# Engineering a nanobody against a Cyclic-phosphate processing Receiver domain-containing protein

The surface this nanobody covers on its target, a Cyclic-phosphate processing Receiver domain-containing protein, comprises a short strand, an aromatic loop and a helix bearing acidic and aliphatic side chains, with further loops alongside.

Target sequence: MKVFLDDERATPEGWVRTYWPEEVIALLENGQVTELSLDHDLGDDAHGTGYTVLLWLEEQVATRGFVPPLLKVHSANSSARVKMEAAIASIARLAGRMG

Starting nanobody: EVQLVESGGGVVQPGGSLRLSCAASGFTISDYIMYWYRQAAGIERELIASIYENGFIIYVDSVKGRFTISRDNSENTMYLQMNSLRAEDTGLYYCAAIGLAGGRKYEYWGQGTLVTVSS

Folding the sequences together gives this model.
Amino acid sequence: MKVFLDDERATPEGWVRTYWPEEVIALLENGQVTELSLDHDLGDDAHGTGYTVLLWLEEQVATRGFVPPLLKVHSANSSARVKMEAAIASIARLAGRMG
Amino acid sequence: EVQLVESGGGVVQPGGSLRLSCAASGFTISDYIMYWYRQAAGIERELIASIYENGFIIYVDSVKGRFTISRDNSENTMYLQMNSLRAEDTGLYYCAAIGLAGGRKYEYWGQGTLVTVSS
Repeated sequence: MKVFLDDERATPEGWVRTYWPEEVIALLENGQVTELSLDHDLGDDAHGTGYTVLLWLEEQVATRGFVPPLLKVHSANSSARVKMEAAIASIARLAGRMG
Repeated sequence: EVQLVESGGGVVQPGGSLRLSCAASGFTISDYIMYWYRQAAGIERELIASIYENGFIIYVDSVKGRFTISRDNSENTMYLQMNSLRAEDTGLYYCAAIGLAGGRKYEYWGQGTLVTVSS
């Protein structure tokens, strides 16, 4: 399944909508997520952001050999996008070492 | 007026069962993603289960096989059947609803119902 994390934008056709990081994490743990597109700003940073998901993924790839989905960022927040893209690159490197 | 009202909490022995209800008014639950969260003392609120508009269901690993989420759209009510209860299931159980309408997010929370599993 393709998973979309966003609190405002319309869900793309064929994608599953999520509103908060813990929903994405539960779906990832169920093992059928093939593609994940993340916004950063979800309306309450104390509850979490799209970066929260990437930090969790990085840890799971590094510690358990979790196989990550295809990762995309669709945030308009340029500072957040830079950090999120760096995390995605880190996840890809970690996942490549598990080969 | 939008309301979510949880009920069905109580005191139960380990191994027992409870059925929680989340009665919704002011919106149609089948248009929203519906959630159960719980919060034990001194711990952050955690997601337990969700049911999507199309009926797709997610459980977190700690409750799989023991808890069952369901809804009755004609009663505008969501349920959580909790079986094989353990002391660590003790906490305040909240229902929540999130949806988009007219380009806006709507997010509603109940006030919670207390579940105590005492040995």

All structures and binding effects here are model predictions, and experiments might show otherwise. Residues are numbered sequentially along each chain, without an antibody numbering scheme. Each mutant is built on and compared with the incumbent, the best design so far, and every substitution is in the binder.

## 1. F56L

F56L, in CDR2, is predicted to make the binder superior to the starting design in binding the target. The phenylalanine rests against target M1 and L27, whereas the smaller leucine only grazes target V16, so the contacts do not explain the gain. This mutant becomes the incumbent.

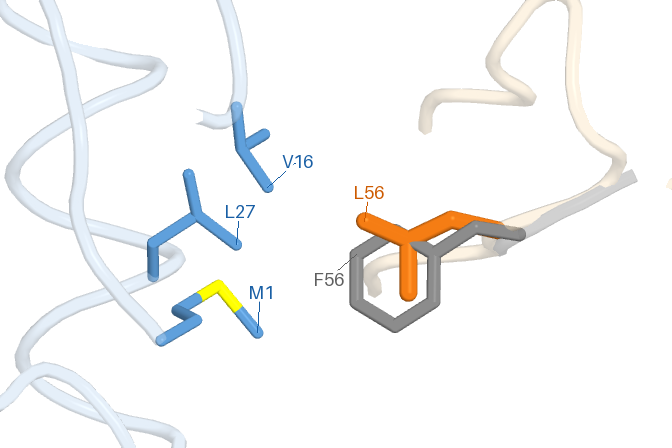
F56L near target M1, V16 and L27, with the old side chain gray, the new one orange and target residues blue. Throughout, dashed lines are the polar contacts of just the one model drawn; the description keeps to bonds found in a majority of the models.

## 2. I33R+Y52F

Placed in the incumbent, I33R+Y52F appears favorable to modelled binding. In CDR1, arginine keeps isoleucine's contact with target Y19 and adds a hydrogen bond to the backbone of target R17 and a salt bridge with target E23. In CDR2, either ring at position 52 lies against target V16. Binder K105 also gains a salt bridge with target D7.

The new polar bonds plausibly help, although neither substitution is tested alone. Both are carried forward.

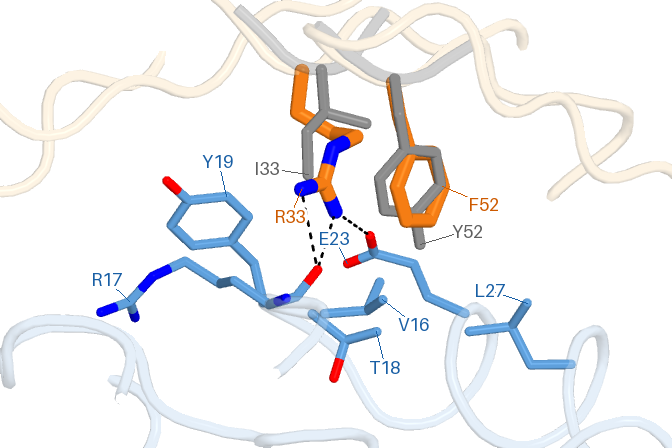
I33R+Y52F with target V16, R17, Y19 and E23.

## 3. F52K

The mutant F52K is classified as strongly affinity-reducing in the prediction. No reliable binding arrangement emerges, so its contacts are unknown. A flexible, charged lysine is probably a poor replacement for a ring lying against nonpolar target V16. F52 stays.

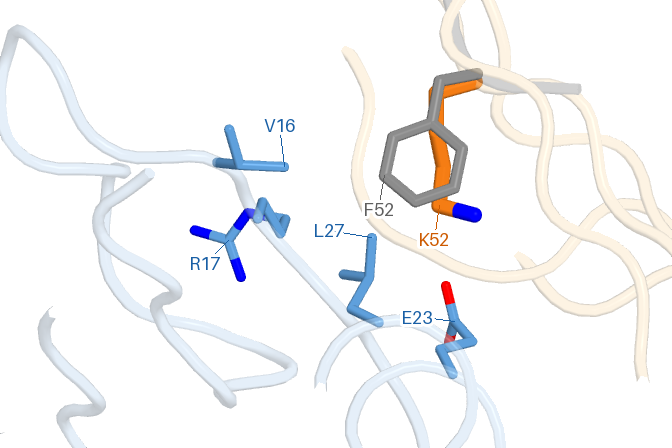
F52K laid onto the incumbent's pose, near target V16, R17, E23 and L27.

## 4. R33H+Y35F

Following R33H+Y35F in CDR1, predicted affinity decreases relative to the incumbent. Histidine hydrogen-bonds to target E23 but lacks arginine's salt bridge and its bond to the target R17 backbone. Phenylalanine still touches target E23 but has no hydroxyl to bond with it. Either substitution could be responsible, and neither is kept.

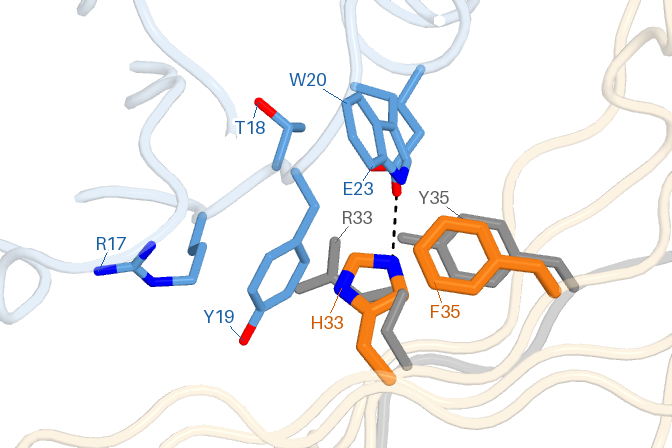
R33H+Y35F beside target R17, Y19, W20 and E23.

## 5. R33Q

The computed outcome of R33Q for target engagement is essentially no change. Glutamine preserves the bond to the target R17 backbone and the contact with target Y19, while a hydrogen bond to target E23 replaces the salt bridge. This suggests that reach and hydrogen bonding matter more here than positive charge. The incumbent retains R33.

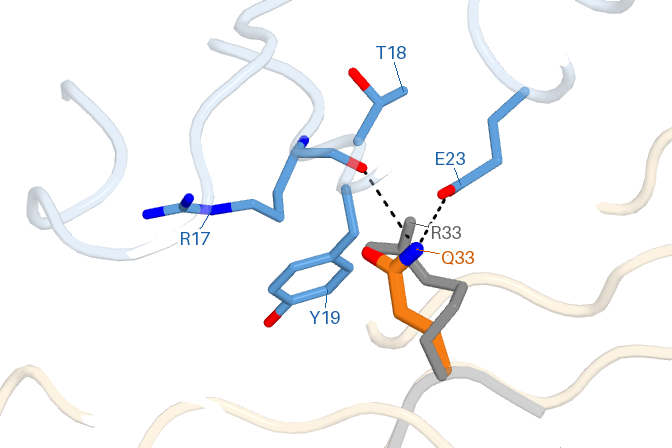
R33Q among target R17, T18, Y19 and E23.

## 6. I98L+L100W

I98L+L100W, in CDR3, is expected to make the binder far inferior to the incumbent in binding. Position 98 contacts target Y19 and W20 with either side chain. At position 100, tryptophan keeps target R17 but exchanges target Y19 for A10, perhaps because the bulky indole cannot sit where leucine does. The pair is discarded.

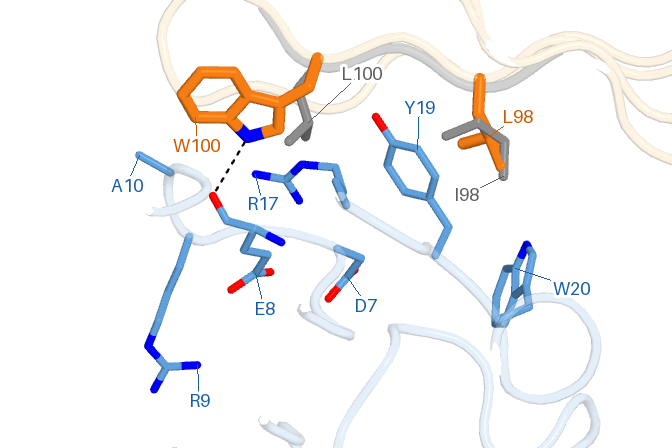
I98L+L100W near target A10, R17, Y19 and W20.

## 7. I98L+G99T

It seems that I98L+G99T, introduced into the incumbent, is favorable to predicted binding. Leucine at 98 meets target Y19, where isoleucine meets both Y19 and W20, and position 99 only brushes target Y19 before and after.

These contacts offer no clear explanation, though replacing glycine may stiffen CDR3. Both substitutions enter the incumbent.

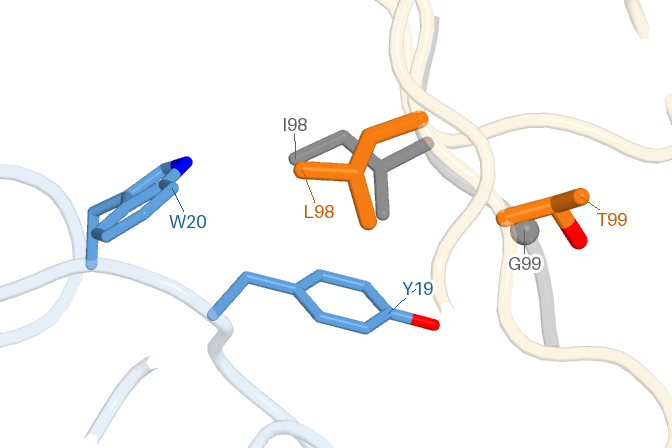
I98L+G99T beside target Y19 and W20.

## 8. L100F+E107S

The CDR3 mutant L100F+E107S is predicted to be strongly affinity-reducing. In the incumbent, L100 now lies against target D7, E8 and Y19, of which phenylalanine keeps only E8. Serine at 107 loses a marginal contact with target W20. Poor fit of the rigid ring is plausible, but the two effects cannot be separated. Neither is adopted.

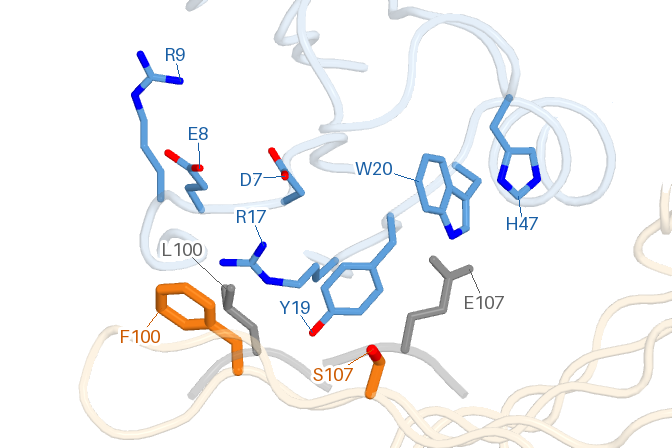
L100F+E107S with target D7, E8, Y19 and W20.

## 9. Y59P

With Y59P in CDR2, computed affinity falls below that of the incumbent. Tyrosine only skims target A26, and proline only skims target N30, so direct contacts say little. Proline removes a backbone hydrogen-bond donor and may distort the segment carrying binder I58, which contacts the target helix. Y59 remains.

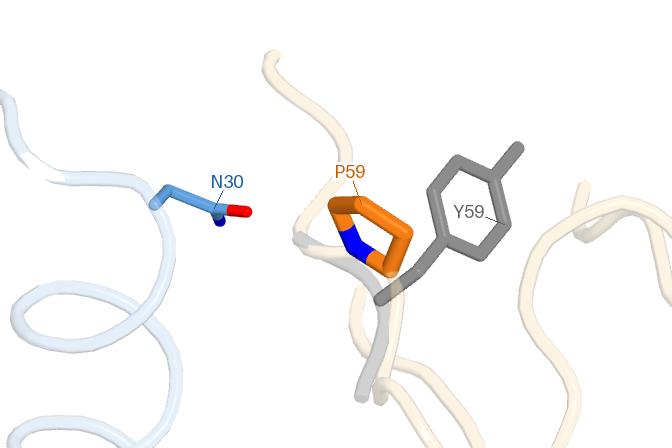
Y59P near target N30.

## 10. I57T

The modelled outcome of I57T, in CDR2, is improved engagement of the target. Neither side chain makes a lasting contact with it. Elsewhere, however, binder Y35 and L47 gain contacts with target W20, and binder F52 with target L27. The benefit may therefore be indirect, arising from how the binding face settles. T57 is carried forward.

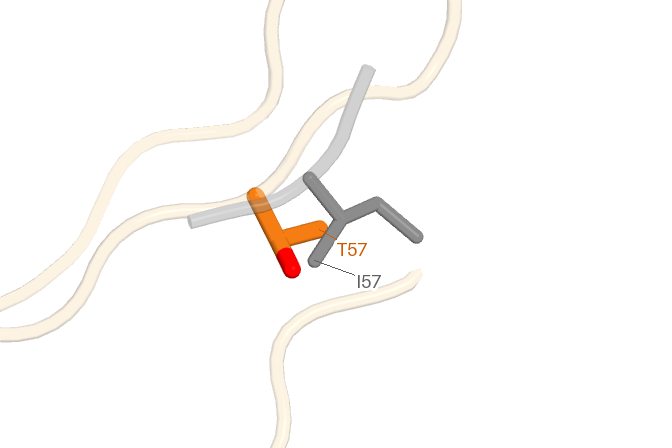
I57T, with no target residue close enough to be drawn.

## 11. F52N+Y59M

In terms of predicted binding, F52N+Y59M makes the binder far inferior to the incumbent. Binder F52 spans target V16, T18, E23 and L27, whereas the small, polar asparagine holds none of them. Position 59 remains at the fringe of target A26. Loss of the ring is the likelier cause, in keeping with F52K, though Y59M may contribute. Both are dropped.

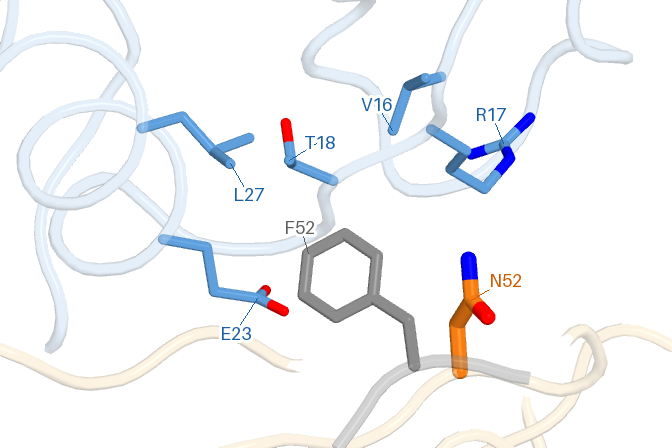
F52N facing target V16, T18, E23 and L27.

## 12. L100K

Placed in the incumbent, L100K appears highly unfavorable to computed binding. Lysine still touches target D7 and E8 and adds a hydrogen bond to the E8 backbone, but it leaves target Y19 and brings its charge close to target R17. Lost nonpolar contact and repulsion probably outweigh the new bond: an acidic neighborhood does not guarantee a place for a cation. L100 stays.

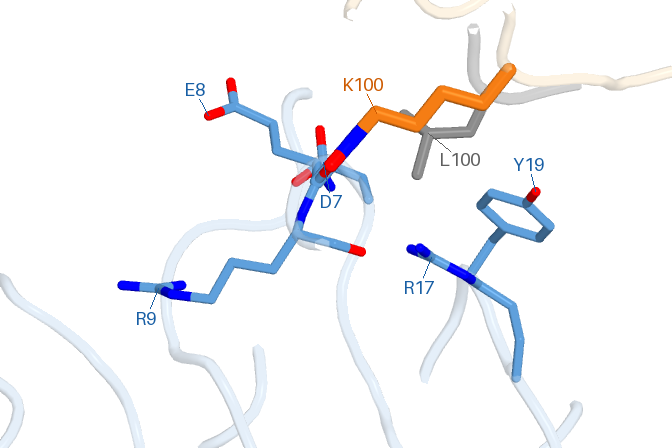
L100K among target D7, E8, R17 and Y19.

## 13. R33S

The prediction classifies R33S as strongly affinity-reducing. Serine makes only glancing contact with target Y19 and loses arginine's bonds to target E23 and the R17 backbone. Since glutamine is tolerated, the likely problem is length: serine is polar but too short to bridge strand and helix. R33 is retained.

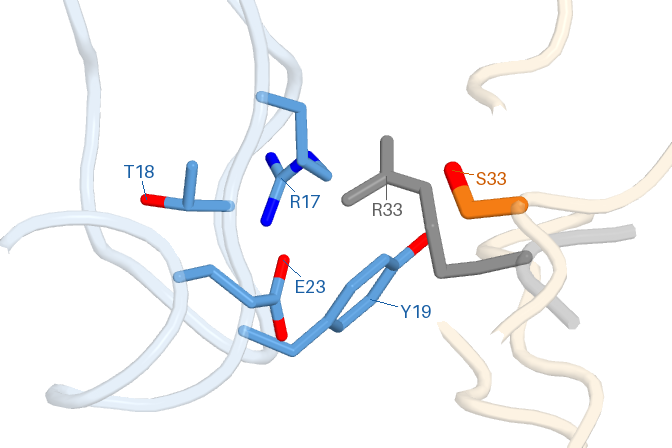
R33S with target R17, T18, Y19 and E23.

## 14. L98I+G103N

After L98I+G103N in CDR3, expected affinity drops sharply relative to the incumbent. Both isomers at 98 contact target Y19 and W20 in this comparison, and position 103 stays marginal to target E8.

Local contacts do not explain the drop. An altered loop shape might, since binder L47 loses target W20 and binder F52 loses target T18. The incumbent stands.

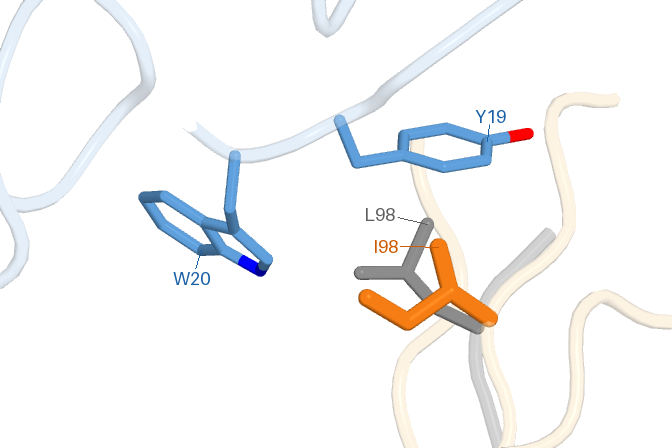
L98I beside target Y19 and W20.

## 15. R33E+K105Q

The predicted outcome of R33E+K105Q is a large loss of target engagement. The mutant cannot be placed reliably on the target. In the incumbent, R33 pairs with target E23, while K105 in CDR3 pairs with target D7 and hydrogen-bonds to the target L42 backbone. Glutamate would presumably repel E23, and neutral glutamine cannot form a salt bridge. Neither is kept.

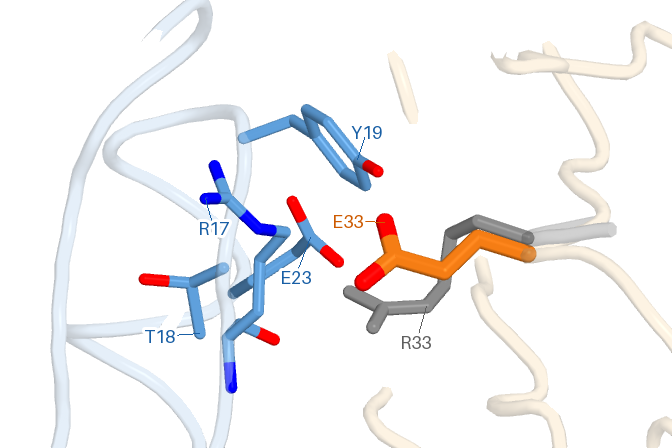
R33E laid onto the incumbent's pose, near target R17, Y19 and E23.

## 16. S50N

S50N, in CDR2, is predicted to leave the binder far inferior to the incumbent in binding. Serine scarcely reaches target E23, and asparagine forms a hydrogen bond with it. However, binder L47 separates from target W20 and binder F52 from target L27, suggesting that the larger side chain disturbs the surrounding fit. S50 stays.

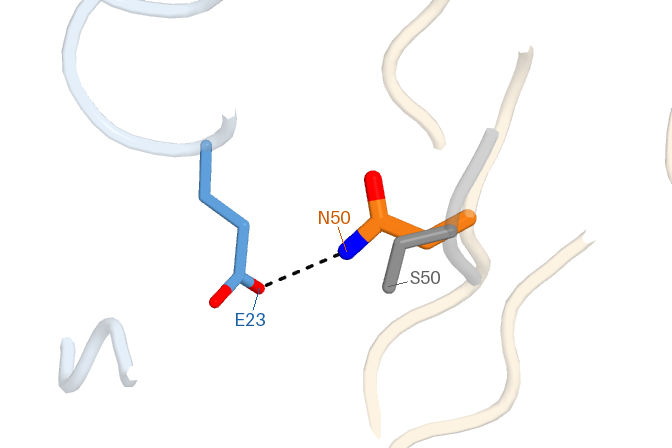
S50N next to target E23.

## 17. S50H

It seems that S50H is very unfavorable to modelled binding compared with the incumbent. Histidine only grazes target E23 and A26. Two hydrogen bonds appear elsewhere, but binder R33 loses target Y19, and binder Y35 and L47 lose target W20. As with asparagine, crowding is a reasonable inference. The substitution is rejected.

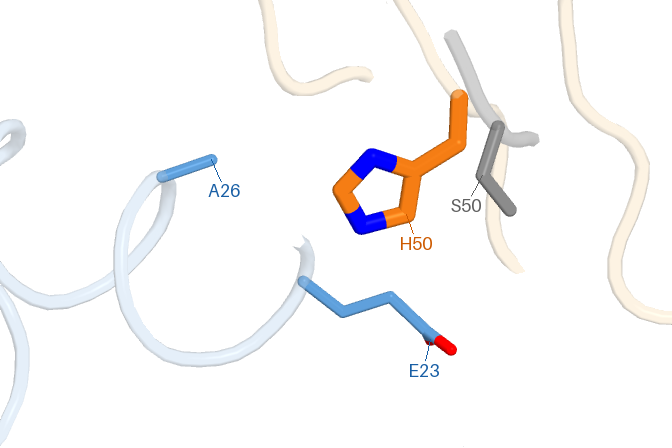
S50H near target E23 and A26.

## The final design and what the target wants

The best design is mutant 10, which carries I33R+Y52F+F56L+I57T+I98L+G99T. It is predicted to bind far better than the starting nanobody, with a confidently modelled interface.

Final sequence: EVQLVESGGGVVQPGGSLRLSCAASGFTISDYRMYWYRQAAGIERELIASIFENGLTIYVDSVKGRFTISRDNSENTMYLQMNSLRAEDTGLYYCAALTLAGGRKYEYWGQGTLVTVSS

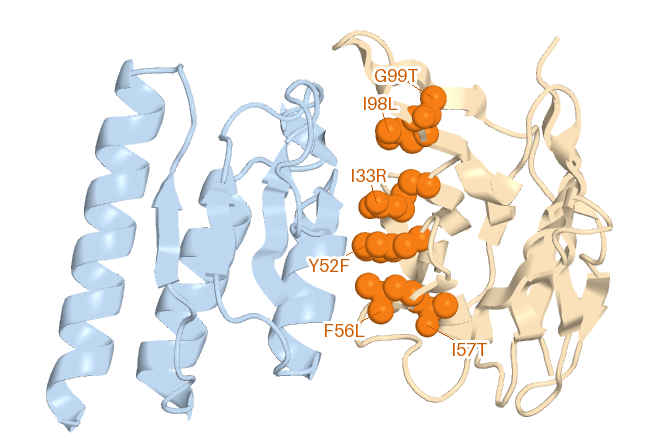
The final complex, with the target pale blue, the binder pale orange and side chains that differ from the start as orange spheres.

The predictions favor a polar center surrounded by close packing. Binder position 33 suits a long hydrogen-bond donor, arginine or glutamine, that reaches both target E23 and the R17 backbone, while binder Y35 supplies another bond to E23. Phenylalanine at 52 covers target V16, T18 and L27, with binder L56 and I58 against the helix. Leucines at 98 and 100 flank target Y19, and binder K105 pairs with target D7. The preferred designs also carry threonines at 57 and 99, which make little direct contact.

The predictions disfavor a short side chain at 33, enlargement of S50, lysine at 52 or 100, and proline at 59. Glutamate at 33, asparagine at 52 and aromatic rings at 100 also look unfavorable, although they appear only in double mutants. On this surface, an added hydrogen bond is not expected to help when it costs the surrounding packing.